# Side-chain replacements in a minibinder against an HDIG domain-containing metalloprotein

The target was an HDIG domain-containing metalloprotein from Actinomycetes.

Target sequence: MTIETLAIPTDEQIRSLHERYAPTEEAFELVYTHCRIVCALAEQLLDRCRSPLNADLVRAGSLLHDIGVYRLYGAAGQLDHDNYIRHGVLGHALLRDLGFPERISRFCSHHTGVGLTRDDVLRQCLPAAGG

Starting binder sequence: QERKITYGGAEVILDDENGTFTIIAGDHVVEFDIDKIVKFFEEEFEDSDDEDADEKIAQALISFFDQALRILLEKRNR

Backbone model:
Amino acid sequence: MTIETLAIPTDEQIRSLHERYAPTEEAFELVYTHCRIVCALAEQLLDRCRSPLNADLVRAGSLLHDIGVYRLYGAAGQLDHDNYIRHGVLGHALLRDLGFPERISRFCSHHTGVGLTRDDVLRQCLPAAGG
Amino acid sequence: QERKITYGGAEVILDDENGTFTIIAGDHVVEFDIDKIVKFFEEEFEDSDDEDADEKIAQALISFFDQALRILLEKRNR
């Protein structure tokens, strides 16, 4: 059986991949819910940034971006925080092995190391409308 | 209308109408303004005049949110 038409997977297909690779229901809820939140934020951002052309790709990439986290769970269901930085590479490899194109698979590896610091995040938390 | 998502003992509230999202983790409440975040990332990618800009912005947003949520959940969760 060959996965020859998996260019941009549907939300249902992506949920099934999360269910397949999650070692526990708890891991599934944590990782998949995180991806859903990021997807919803990406959709808000795309609506405000005038970028409708690749919306399906961004949605799929967002929903898959943390799938590599499942590779960091130990036998007791505990997340390996010491190696967390590797989740991007692990997710990239996982999707590539499943036959996904690079443009989708690299959402896993390219979402880490964007250059934002903790201070950048904290400095930007004030509401603009609040004046 | 607001969308509310529970995540790892935290609550995320998205307000599409006002363009905000709020993370509530224990006693910590942080609100983000999407338009301010968009402006910040558009300025960071202003010189990147190509078709991949929205992918790069989405990747940056993913990283920003992931880091913000980790900071709020890891530390003073009590």

All structures and outcomes described here were predicted computationally, and none was measured in an experiment.

## Step 1. Arg70→Tyr

Arg70, in the binder's second helix, lay against target Tyr84 and was replaced with tyrosine. Predicted affinity was about the same as for the starting design, which remained the parent, the best design so far and the basis for the next replacement. Tyr70 found no stable partner, while binder Phe64 gained contact with target Val114. The arginine's contact therefore appeared dispensable.

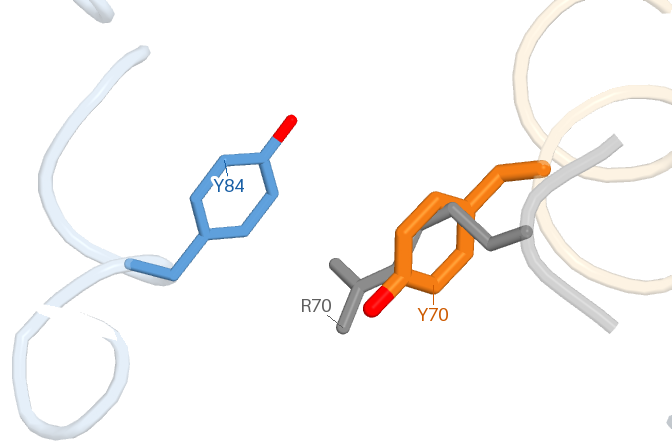
Arg70→Tyr beside target Tyr84, with the old side chain in gray, the new one in orange and target residues in blue. In every panel, a dashed line is a polar contact in that particular model; some don't hold up in repeat predictions, and the text doesn't count them.

## Step 2. Asp66→Arg

Binder Asp66, also in the second helix, touched target His34 and sat near the like charge of the target's own Asp66. Replacing it with arginine left predicted binding essentially unchanged, and the parent was retained. Arg66 formed a salt bridge with target Asp66 and hydrogen bonds to target Tyr84 and His87. These apparently favorable contacts did not explain the result, although the cost of desolvating and ordering an arginine may have offset them.

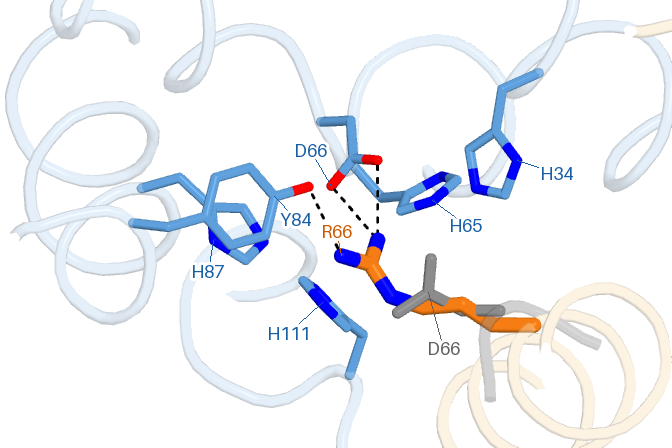
Binder Asp66→Arg among target His34, His65, Asp66, Tyr84, His87 and His111.

## Step 3. Asp54→His

Histidine was substituted for Asp54, a second-helix residue that only grazed target Ser51 and Asn54. The variant ranked level with the parent and was set aside. His54 rested against Ser51 and Leu53 in a target loop, but this closer fit seemed to add little.

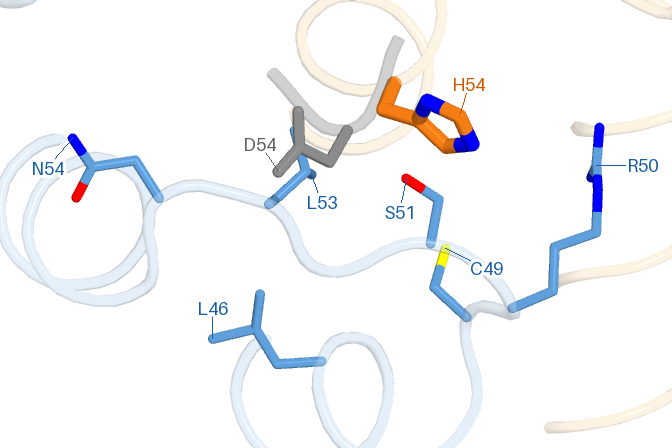
Asp54→His with nearby target residues, including Ser51, Leu53 and Asn54.

## Step 4. Asp16→Asn

Asp16, in a binder loop, hydrogen-bonded to target Gln44 and shared a backbone hydrogen bond with target Arg48. Its replacement with asparagine brought neither a predicted gain nor a loss and was not kept. Asn16 preserved the backbone bond, leaned on Gln44 and made a further hydrogen bond to Arg48. A neutral amide apparently served as well as the carboxylate.

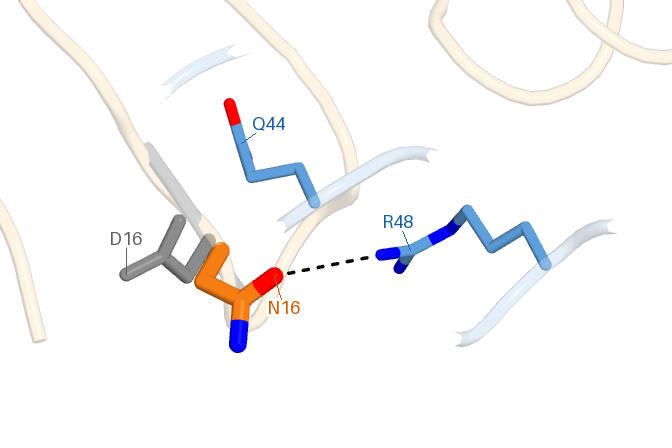
Asp16→Asn next to target Gln44 and Arg48.

## Step 5. Asn18→Lys

In the same loop, Asn18 made only glancing contact with target Arg48 and was changed to lysine. The modelled interaction was about as strong as before, so the parent stood. Lys18 was just as marginal to Arg48, which suggested that this side chain was too peripheral to matter much.

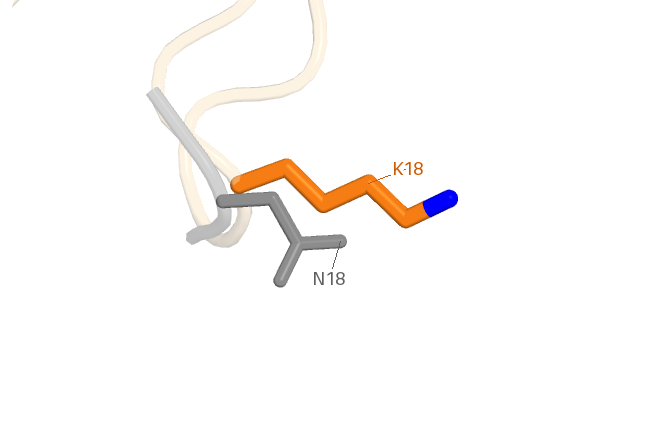
Asn18→Lys, with no target residue near enough to be shown.

## Step 6. Asp33→Trp

Asp33, on the binder's fourth strand, had no persistent contact with the target and was replaced with tryptophan. Predicted affinity held steady, and the replacement was dropped. The large indole found no lasting partner either. Elsewhere, binder Phe32 and Phe64 reached target Gln124, while the first helix lost packing against target Arg48 and Cys49, shifts that may have cancelled out.

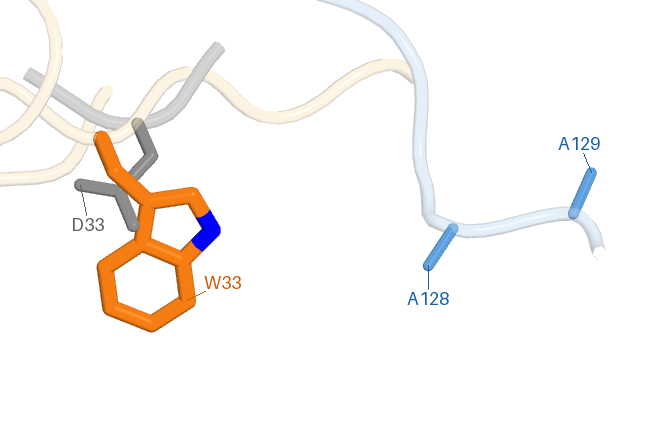
Asp33→Trp with target Ala128 and Ala129.

## Step 7. Ile34→Ala

Ile34, in the binder's first helix, rested against target Arg48 and was shortened to alanine. Predicted binding was stronger, and this design became the parent.

Despite its size, Ala34 touched target Leu45 as well as Arg48. Binder Phe32 and Lys36 gained contact with target Gln124, and Lys36 hydrogen-bonded to the backbone of target Arg123. In exchange, binder Asp16 lost its backbone bond with Arg48, and Asp35 and Glu42 lost packing against target Arg48 and Cys49, respectively. Removing a bulky, β-branched side chain may have let the helix settle better against the target, and alanine's preference for helices may also have helped.

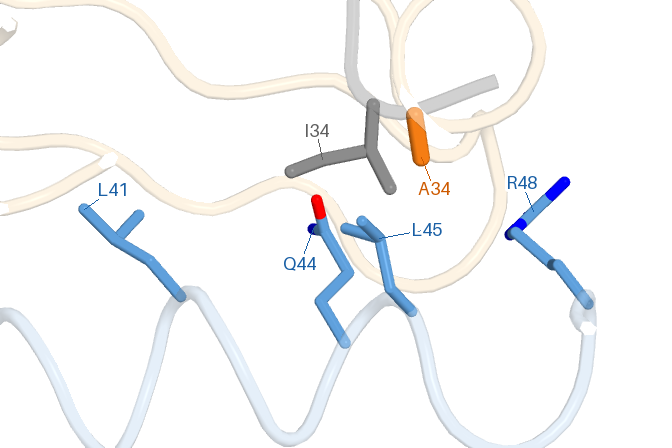
Ile34→Ala facing target Leu41, Gln44, Leu45 and Arg48.

## Step 8. Glu31→Lys

In the new parent, Glu31 on the fourth strand lay along target Leu126, with a hydrogen bond joining their backbones. Reversing its charge with lysine made no appreciable difference to the ranking, and glutamate was retained. Lys31 merely brushed target Cys125 and Leu126, so the backbone pairing seemed not to be essential.

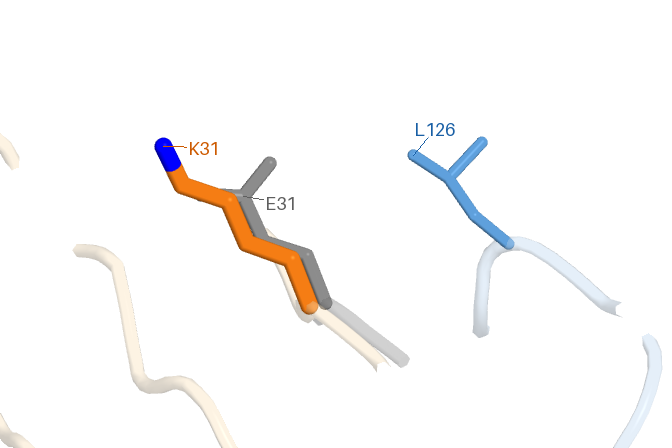
Glu31→Lys alongside target Leu126.

## Step 9. Phe32→Ile

The next binder residue, Phe32, contacted target Gln124 and Cys125 and was exchanged for isoleucine. Predicted binding stayed close to that of the parent, which was kept. Ile32 held on to Cys125, and binder Ile37 took up contact with Gln124, although the strand lost its hold on target Leu126. A smaller hydrophobic residue was probably adequate because its surroundings could compensate.

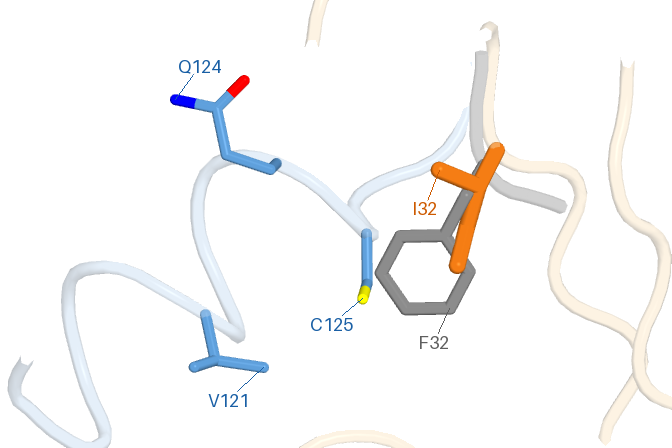
Phe32→Ile near target Val121, Gln124 and Cys125.

## Step 10. Gln67→Arg

Gln67, in the second helix, hydrogen-bonded to the backbone of target Leu116 and touched target Val121. With arginine in its place, the modelled interaction became neither stronger nor weaker, and the change was not carried forward. Arg67 reproduced both contacts and also lay against Leu116. Either long side chain can donate a hydrogen bond to a backbone carbonyl, which may have made them interchangeable.

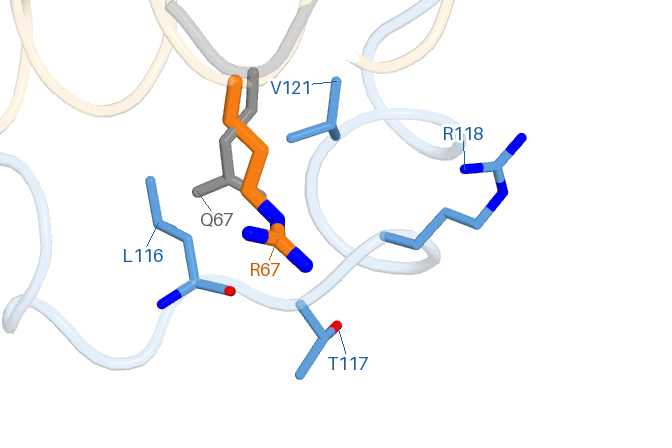
Gln67→Arg beside target Leu116, Thr117, Arg118 and Val121.

## Step 11. Glu74→Val

Further along that helix, Glu74 formed a salt bridge with target Arg118 and was replaced with valine. The design ranked about equally with the parent and did not displace it. Val74 made no consistent contact with the target. The lost salt bridge was probably worth little, as is common where water competes for both charges.

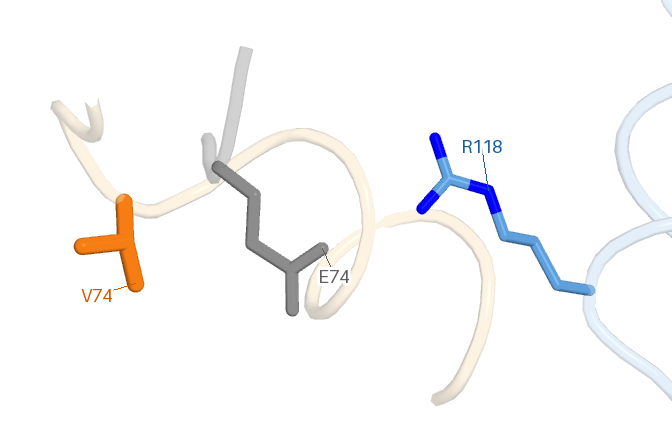
Glu74→Val with target Arg118.

## Step 12. Phe21→Leu

Phe21, on the third strand, sat against target Leu41 and was changed to leucine. There was no clear change in predicted affinity, and phenylalanine stayed. Leu21 still met Leu41, now joined by binder Val12, whereas binder Ile5 lost target Ile37 and binder Tyr7 lost target Leu30 and His34. The sheet appeared to redistribute its contacts along the target's helical surface without net benefit.

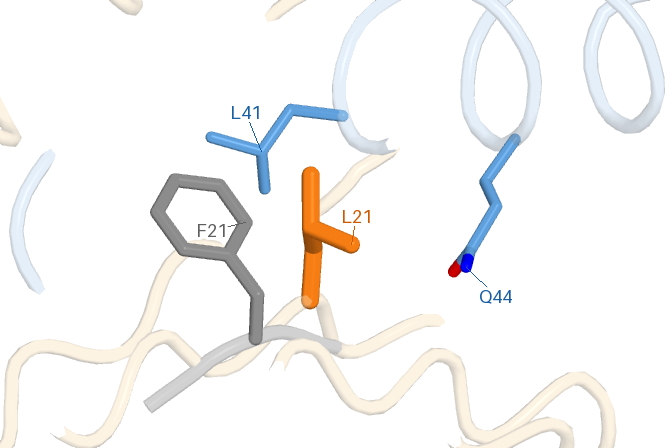
Phe21→Leu near target Leu41 and Gln44.

## Step 13. Gln59→Tyr

Gln59, in the second helix, contacted target Phe107 and His110 and was replaced with tyrosine. The result was a predicted gain, and the design carrying both Ala34 and Tyr59 became the parent.

Tyr59 kept those partners, extended to target Arg106 and hydrogen-bonded to the backbone of target Arg103. Binder Leu61 also gained contact with target Ala42 and Leu45, although some first-helix contacts lapsed. Tyrosine plausibly suited this site because its ring offered a broad, rigid surface to the aromatic and arginine side chains, while its hydroxyl could reach the target backbone.

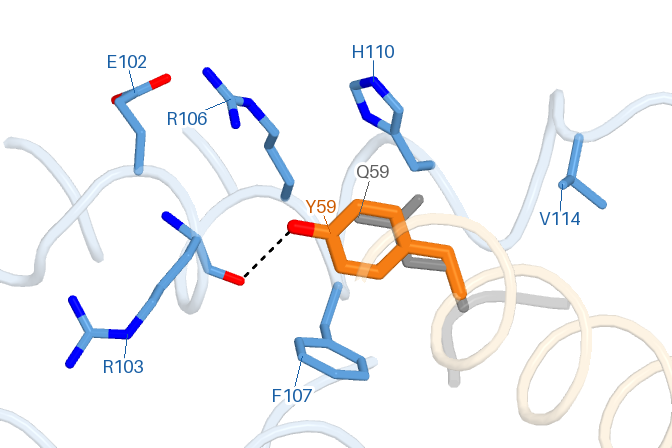
Gln59→Tyr among target residues including Arg103, Arg106, Phe107 and His110.

## Step 14. Val38→Tyr

Binder Val38, in the first helix, touched target Leu45 and Cys49 and was exchanged for tyrosine. Predicted affinity was higher, so Tyr38 joined Ala34 and Tyr59 in the parent.

The new ring maintained both contacts and reached Ser51 in the adjoining target loop. Covering more of this surface probably accounted for the gain, which came even though binder Arg70 lost a salt bridge to target Asp66 and a hydrogen bond to target Tyr84. Positions 34 and 38, about a helical turn apart, thus favored opposite changes in size.

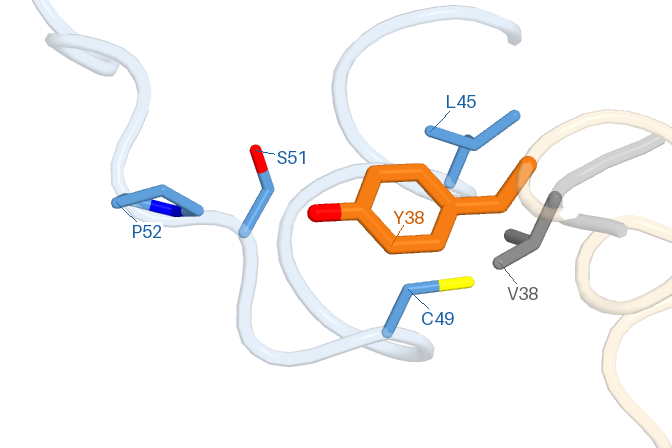
Binder Val38→Tyr with target Leu45, Cys49, Ser51 and Pro52.

## Step 15. Leu73→Lys

Leu73, in the second helix, had no regular partner on the target and was replaced with lysine. The variant ranked lower than the parent and was discarded. Lys73 did not engage the target either, and binder Lys36 lost a hydrogen bond to the backbone of target Cys125. The contacts offered no direct explanation, though the leucine may have supported the binder's own fold.

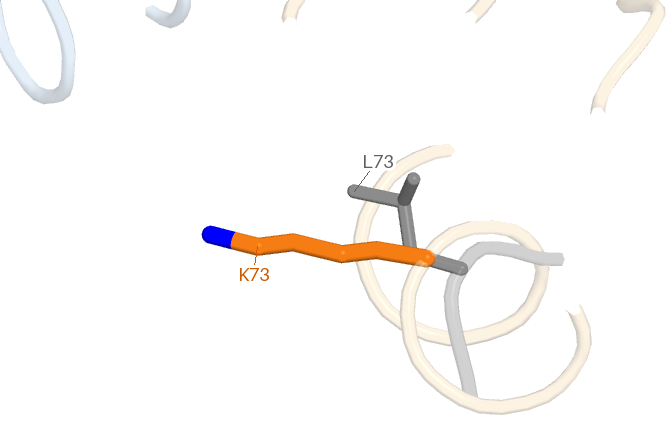
Leu73→Lys, with no target residue within drawing distance.

## Step 16. Phe64→Ala

Phe64 projected from the second helix onto target Leu116, Val121 and Gln124. When it was replaced with alanine, the modelled interaction became weaker, and the parent was kept.

Ala64 reached only Leu116. Binder Glu31 and Asp33 also let go of target Leu126, and the return of binder Arg70's polar contacts did not make up the difference. Because the same Leu126 contacts had been lost without penalty in step 9, the likelier cause was the gap left by the phenyl ring.

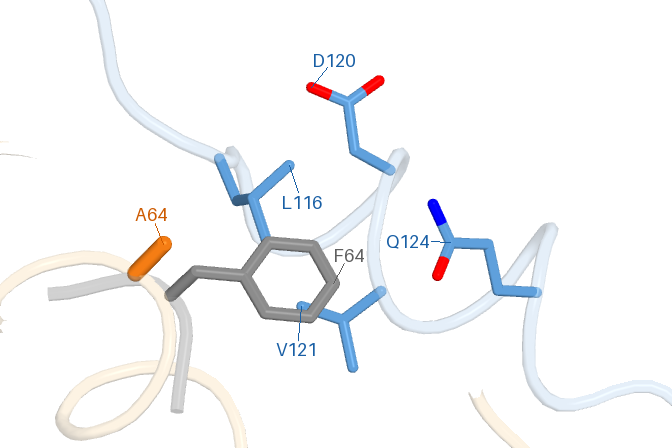
Phe64→Ala among target Leu116, Asp120, Val121 and Gln124.

## Step 17. Asp15→His

Asp15, on the second strand, shared a backbone hydrogen bond with target Gln44 and was changed to histidine. Predicted binding was much the same, and the replacement was not adopted. His15 had no sustained target contact, but binder Phe21 met Gln44, and a backbone bond with target Arg48 passed from binder Glu17 to Asn18. This region seemed able to accommodate several comparable arrangements.

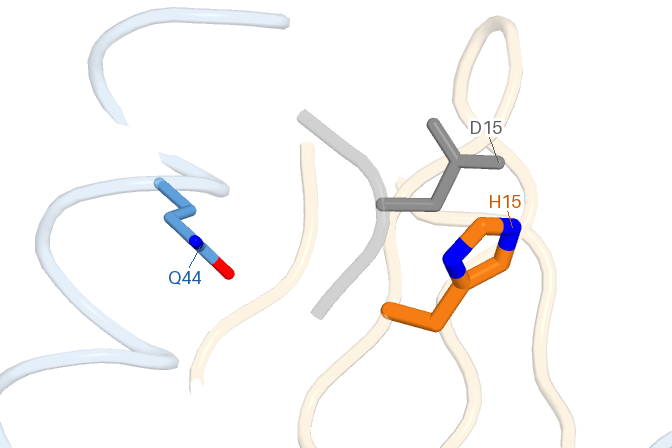
Asp15→His near target Gln44.

## The final design and the target's preferences

The best design was that of step 14, which carried Ile34→Ala, Val38→Tyr and Gln59→Tyr. It ranked far higher than the starting design, and its interface was predicted with confidence.

Final binder sequence: QERKITYGGAEVILDDENGTFTIIAGDHVVEFDADKIYKFFEEEFEDSDDEDADEKIAYALISFFDQALRILLEKRNR

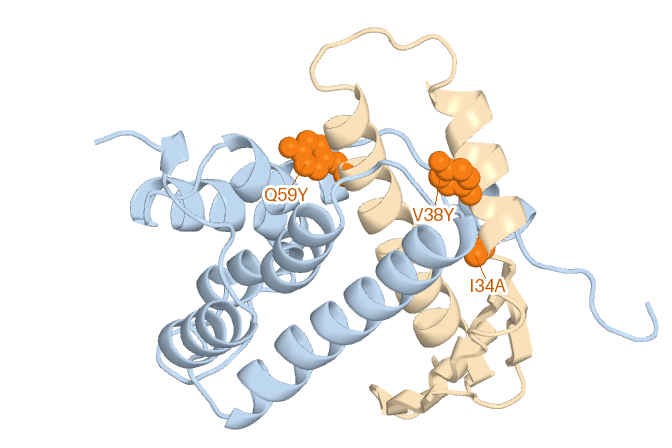
The whole final complex, with the target in pale blue, the binder in pale orange and the side chains that differ from the start as orange spheres.

The predictions favored a broad, largely hydrophobic interface. Binder Ile5, Tyr7, Val12, Leu14 and Phe21 covered the target's helical surface around Ile37 and Leu41, while binder Leu61, Ile62 and Phe65 met a patch that included target Val38, Leu45 and Phe107. Of these binder positions only 21 was varied, so the importance of the rest was inferred from contacts alone.

The clearest preferences concerned size and shape. The predictions favored a small residue at binder position 34, against target Leu45 and Arg48, and a tyrosine at 38, long enough to reach target Ser51. They also favored a tyrosine at 59, combining ring contact around target Phe107 with a hydrogen bond to the backbone, and a large hydrophobic residue at 64, against target Leu116, Val121 and Gln124. Binder positions 21 and 32 tolerated leucine and isoleucine, respectively.

Adding a salt bridge at binder position 66 or removing one at 74 made little predicted difference, as did new side chains at 18 and 33, which scarcely engaged the target. The changes to avoid, according to the predictions, were cutting binder Phe64 back to alanine and putting lysine in place of binder Leu73, even though that leucine lay outside the modelled interface.